A nanobody interface with L-rhamnose mutarotase

The target is L-rhamnose mutarotase from Oceanobacillus iheyensis, an enzyme that interconverts the anomers of rhamnose. Its site for the nanobody is a largely helical surface where hydrophobic side chains lie among lysines and glutamates.

Target sequence: MKRKGFIMTVYPDKHDEYEKRHNEIWPEMVAELKKHGAHNYSIFLDKQTNQLFGYIEIEDEEKWSKMAETSINQKWWKFMKPVMKTNSDDSPVSTDLTEVFHMD

Starting nanobody: QVQLVESGGGMVQPGGSLRLSCAASGFSFKKHGSSWVRRAPGKGPEWVSYIFSDGDFRDYADSVKGRFTISRDNAKNTLYLQMNSLKPEDTALYYCARVSLSKNRPLELIWGQGTQVTVSS

In silico complex, binder last:
Amino acid sequence: MKRKGFIMTVYPDKHDEYEKRHNEIWPEMVAELKKHGAHNYSIFLDKQTNQLFGYIEIEDEEKWSKMAETSINQKWWKFMKPVMKTNSDDSPVSTDLTEVFHMD
Amino acid sequence: QVQLVESGGGMVQPGGSLRLSCAASGFSFKKHGSSWVRRAPGKGPEWVSYIFSDGDFRDYADSVKGRFTISRDNAKNTLYLQMNSLKPEDTALYYCARVSLSKNRPLELIWGQGTQVTVSS
């Protein structure tokens, strides 16, 4: 498995709605994530900075890279657009992080 | 024990109507959104409809929009799918599905056994 860390940004007044939409995550979205090899996906919110810290483990980078092309993922991106910063293609504005330490 | 049980399927002629039910037990139904999914013979699963736990958001596949209506009764822990103007293409095994969100445990998909809908002359 490969480990990935990244930062996204939620709007300052949308913290609760961001959390609600993830608590109401679509069963089809969960199925698609699993199909594309996602495991141990966590998102942490820093309420002072509005930063969202994502952590995910993936089985294979090529398999995972196709997740963005799925219709359910693009539908999810449009659905989340009102609560977070997004690019022109509706993908979340995201900064990849470098892993500097790991312990089992 | 967490369980989802679908019912209300059957054989109906084109243009007919059916109302599917999904009874939930062993968990708090009102805390989670739910979907209807169908599987036609020889095909993979197809998403049909989704509803939030509070009913504030509903969505439908284009193939059923205007003909099917999703609803829920949280007091009865039951999800519904009203199917009108049924077509032979709607023939499938229909499941309800939801996600189980638990503290400190992996996210889990929960499915019912399904109820058969057959639309034919």

Numbering is sequential along each chain and follows no antibody scheme. All structures and binding effects described here are computed, not measured.

Initially, CDR1 and CDR2 hydrogen bond to target E24, CDR2 forms salt bridges with target K20 and K75, and CDR3 covers target P27, V30 and A31.

Trial 1 combines H32→N, F52→Y and S53→R. H32 grazes target N23 and E24, F52 lies against target K20, E24 and F79, and S53 hydrogen bonds to E24 through both backbone and side chain. Predicted binding is greatly reduced relative to the start. No reliable pose emerges, though replacing a small, hydrogen-bonded serine with arginine may disrupt the fit around E24.

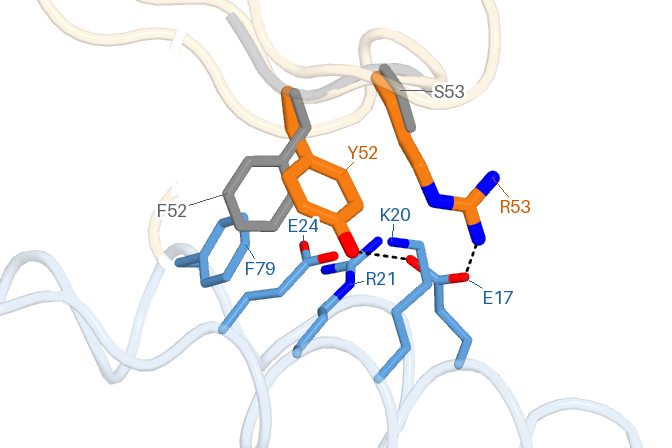
F52→Y and S53→R near target K20, E24 and F79, with the old binder overlaid on the new pose, old side chains gray, new ones orange and target residues blue. Dashes in these pictures mark polar contacts in a single prediction; the text follows the consensus of the predictions, so the two can differ.

Trial 2 makes Y50→N, D59→A and L107→M. Y50 hydrogen bonds to the target E24 backbone and rests on target W26 and P27, D59 pairs with target K75, and L107 touches target V30. The swaps reduce predicted binding. The pose is uncertain, but losing an aromatic ring or a complementary charge could be responsible.

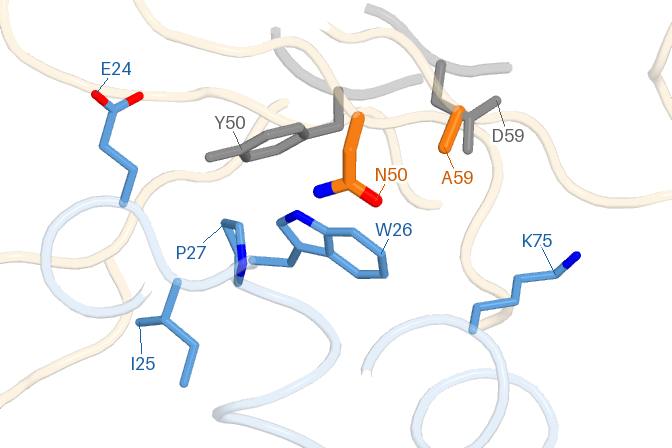
Y50→N and D59→A beside target E24, W26, P27 and K75.

Trial 3 pairs D56→S, at a residue skimming target K20, with L101→N, at one lying against target N23. Predicted binding is improved, and both swaps are carried forward. Neither new residue holds a steady contact. Elsewhere, binder W47 gains target A31 and binder F57 gains target W26, while CDR3 loses some packing. The polar replacements may suit exposed positions, but the contacts offer no clear explanation.

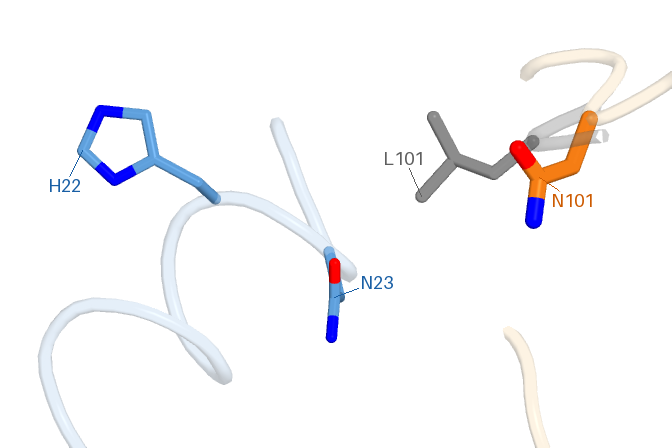
L101→N near target H22 and N23.

Trial 4 applies F57→Y to a CDR2 ring resting on target W26 and F79. Against the best design so far, predicted binding is essentially unchanged, so F57 stays. Tyrosine keeps F79 but loses W26, and its hydroxyl finds no target partner.

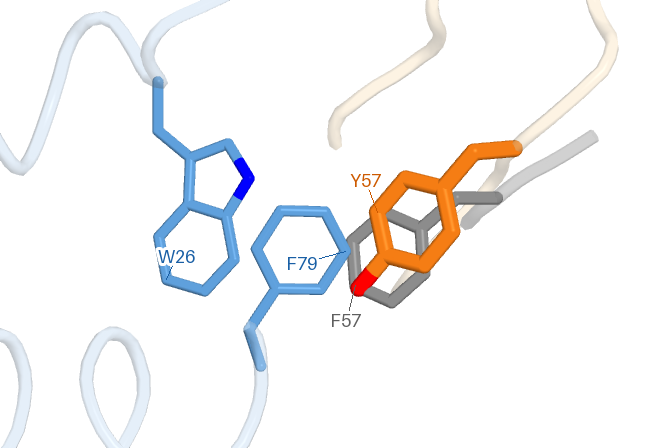
F57→Y beside target W26 and F79.

Trial 5 makes L109→I in CDR3, where leucine covers target P27, V30 and A31. This greatly improves predicted binding and is kept. Isoleucine touches only V30 and A31, while binder V99 regains target I25. Branching closer to the backbone may seat the loop better on this hydrophobic patch, although the contacts alone do not explain so large a gain.

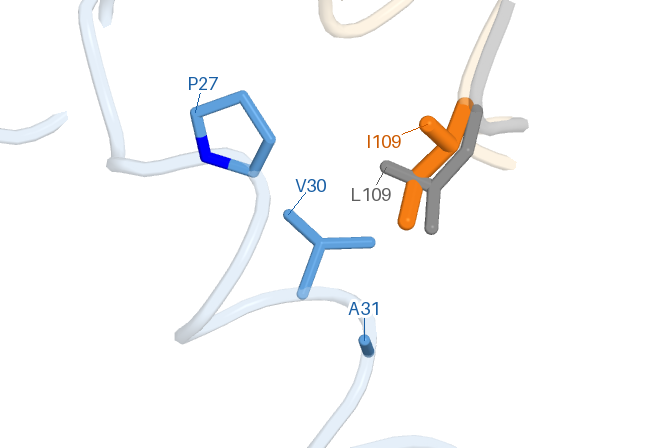
L109→I against target P27, V30 and A31.

Trial 6 joins S28→T, at a CDR1 position without steady contact, to F57→Y over target W26 and F79. With predicted binding about the same, neither is kept. T28 stays off the target and Y57 holds both partners, suggesting that either ring serves.

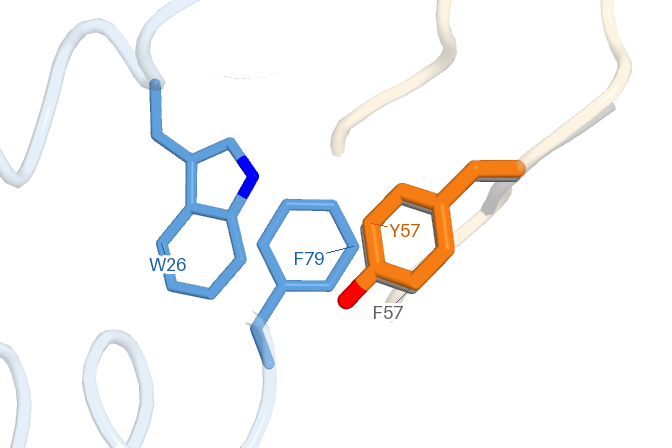
F57→Y with target W26 and F79.

Trial 7 introduces K30→S in CDR1 with G55→S and R58→I in CDR2, none at a residue that steadily touches the target. Predicted binding is effectively unchanged, and the swaps are dropped. The replacements also lack contacts, which probably explains the tolerance.

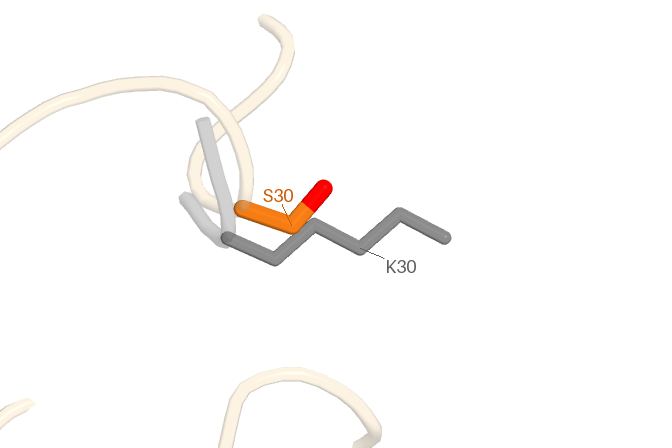
K30→S, with no target residue close enough to draw.

Trial 8 combines S56→E, V99→L and I109→F. S56 at most brushes target K20, V99 sits on target I25, P27 and V30, and I109 covers target V30 and A31. Predicted binding is sharply reduced. E56 has no steady partner, L99 only grazes I25 and V30, and F109 shifts to P27, while binder F52 loses target K20 and E24. The larger CDR3 side chains seem to fit the patch poorly.

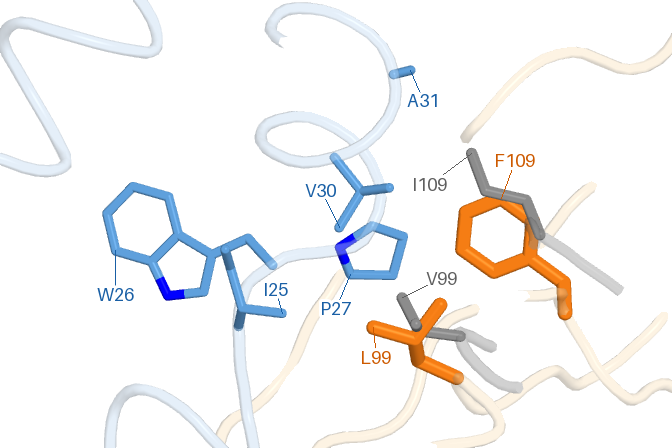
V99→L and I109→F near target I25, P27, V30 and A31.

Trial 9 makes S35→L, at a CDR1 residue touching target P27, together with V99→M and I109→A on that same hydrophobic patch. The result is a large reduction in predicted binding. L35 scarcely reaches P27, M99 keeps only P27, and A109 loses contact. The backbone hydrogen bond from binder G33 to target E24 also disappears, suggesting that hydrophobic residues of other shapes unsettle the neighboring interface.

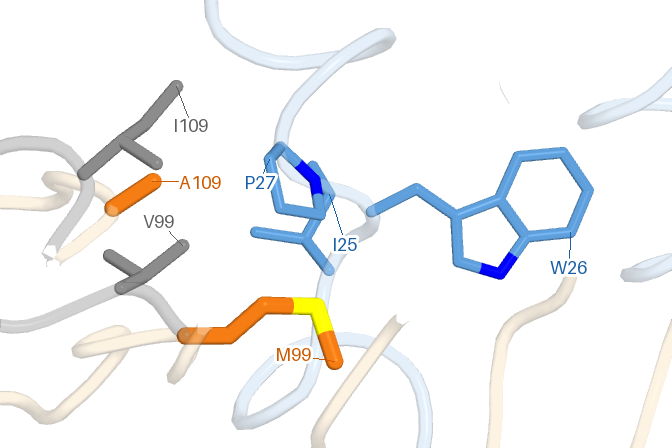
V99→M and I109→A near target I25, W26 and P27, with the old binder overlaid on the new pose.

Trial 10 tests F57→Y alone over target W26 and F79, now with I109 present. Predicted binding is little changed, and phenylalanine remains. Tyrosine preserves both contacts, and a new backbone hydrogen bond from binder Y60 to target K75 brings no evident benefit.

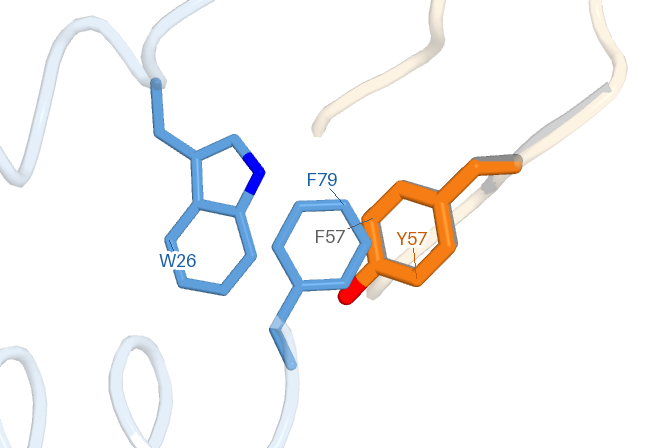
F57→Y next to target W26 and F79.

Trial 11 couples F57→I, over target W26 and F79, with V99→L, over target I25, P27 and V30. Predicted binding is greatly reduced. The complex cannot be placed with confidence. Loss of the flat ring, extra bulk at position 99, or both may be the cause.

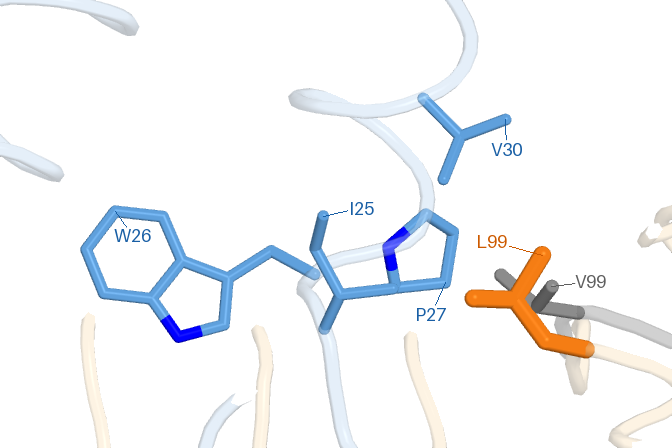
V99→L near target I25, P27 and V30.

Trial 12 brings together F52→M, F57→Y and N104→G. F52 contacts target K20, E24 and F79, F57 contacts target W26 and F79, and N104 in CDR3 has no steady partner. Predicted binding improves, and all three swaps enter the best design so far. M52 and Y57 keep the same partners, G104 stays free, and binder D59 now packs against its salt-bridge partner, target K75. Flexible methionine may fit more closely, or glycine may relax the loop.

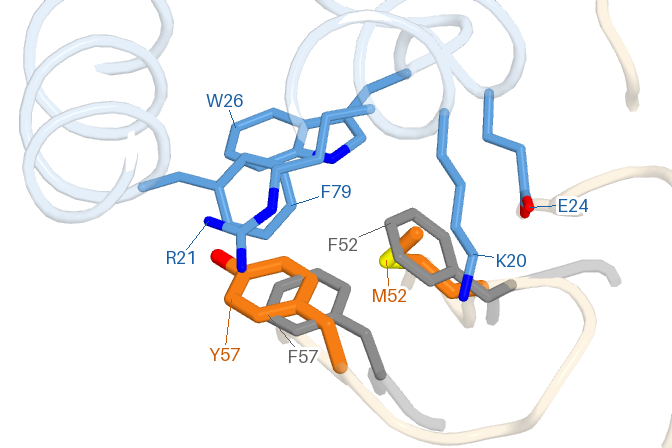
F52→M and F57→Y among target K20, E24, W26 and F79.

Trial 13 makes S35→Y where serine sits against target P27. This single swap greatly reduces predicted binding. Tyrosine hydrogen bonds to the backbone of target E24 and I25 and lies on target I25, W26 and P27. However, binder G33 loses its bond to E24, and binder W47 and Y50 lose P27. The large ring apparently gains its contacts by displacing its neighbors.

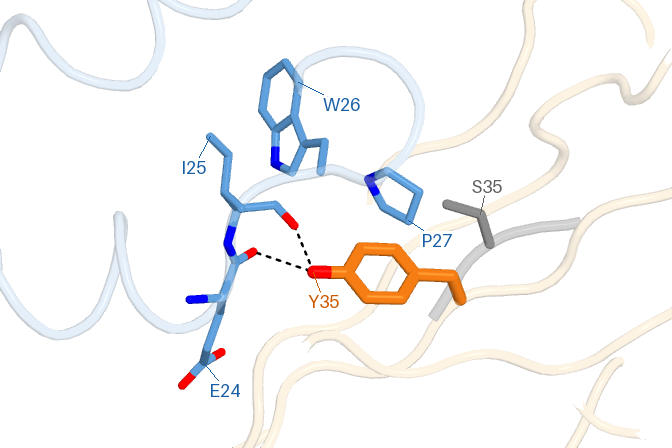
S35→Y beside target E24, I25, W26 and P27.

Trial 14 introduces L107→P at a CDR3 residue that now touches target V30 and hydrogen bonds through its backbone to target K34. Predicted binding is practically unchanged, and leucine stays. Proline preserves both interactions, so neither seems to require leucine.

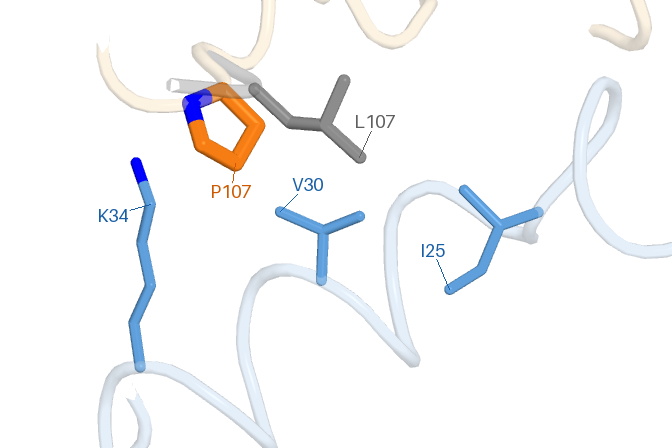
L107→P near target I25, V30 and K34.

Trial 15 places S102→E at a CDR3 position with no lasting contact. It leaves predicted binding about the same and is not kept. Glutamate also finds no partner, probably leaving its charge in solvent.

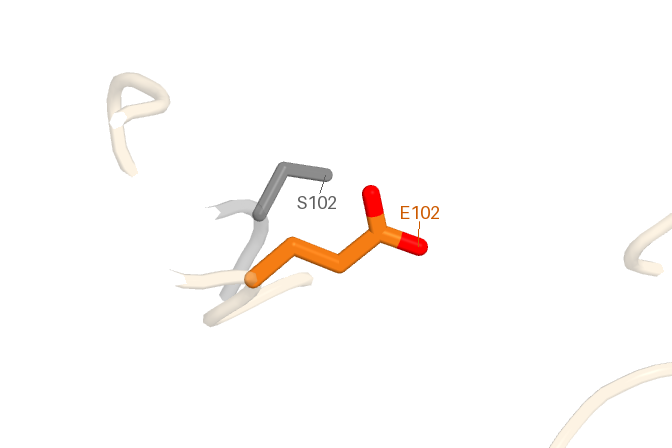
S102→E, with no target residue near enough to show.

Trial 16 makes the reversal Y57→F over target W26 and F79. Predicted binding is essentially unchanged, so Y57 remains. Both contacts persist, which suggests that the gain in trial 12 comes from M52, G104 or the two together.

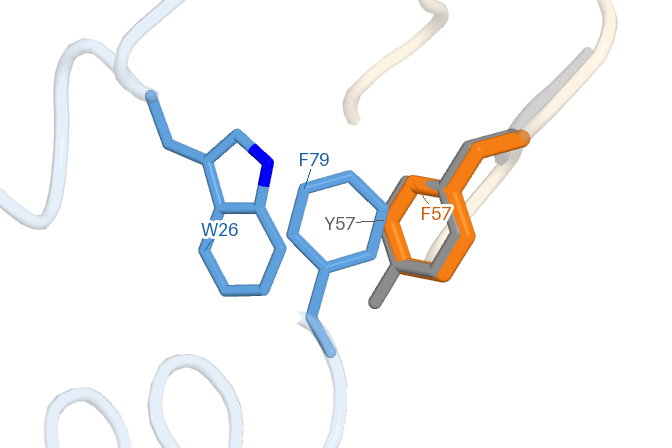
Y57→F against target W26 and F79.

Trial 17 pairs M52→L, at the residue spanning target K20, E24 and F79, with G104→N, which lies off the target. Predicted binding is reduced. L52 keeps E24 and F79 but loses K20, and N104 makes no steady contact. Leucine may lack the reach of methionine and phenylalanine, though removing the glycine could also matter.

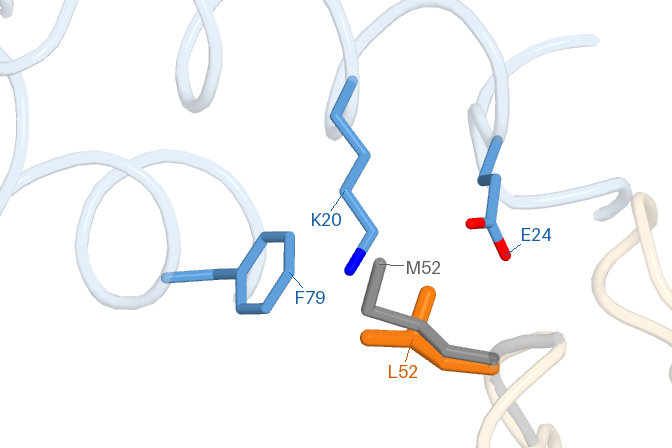
M52→L near target K20, E24 and F79.

The best design overall comes from trial 12. It carries F52→M, D56→S, F57→Y, L101→N, N104→G and L109→I, and its predicted binding is greatly improved over the start, with a confidently modelled interface.

Final nanobody: QVQLVESGGGMVQPGGSLRLSCAASGFSFKKHGSSWVRRAPGKGPEWVSYIMSDGSYRDYADSVKGRFTISRDNAKNTLYLQMNSLKPEDTALYYCARVSNSKGRPLEIIWGQGTQVTVSS

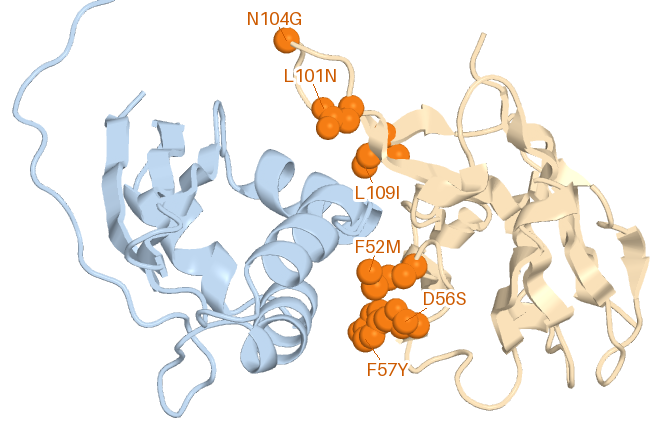
The final complex, with the target pale blue, the binder pale orange and side chains that differ from the start as orange spheres.

Against this target, the predictions favor compact, β-branched hydrophobic residues, V99 and I109, over target I25, P27, V30 and A31, with the clearest evidence for isoleucine at 109. They favor a small residue at binder position 35, leaving room for W47 and Y50, and either phenylalanine or tyrosine at 57 against target W26 and F79. Binder M52 and G104 are favored together, their separate effects unresolved.

The favored designs also retain hydrogen bonds from binder G33, Y50 and S53 to target E24, and salt bridges from binder D54 and D59 to target K20 and K75, respectively. Binder positions 28, 30, 55, 58, 102 and 107 tolerate the swaps tried. The predictions argue against a bulky ring at 35 and, less directly because those swaps come in groups, against enlarging 99, resizing 109, removing the ring at 57 or disturbing the polar contacts of CDR2.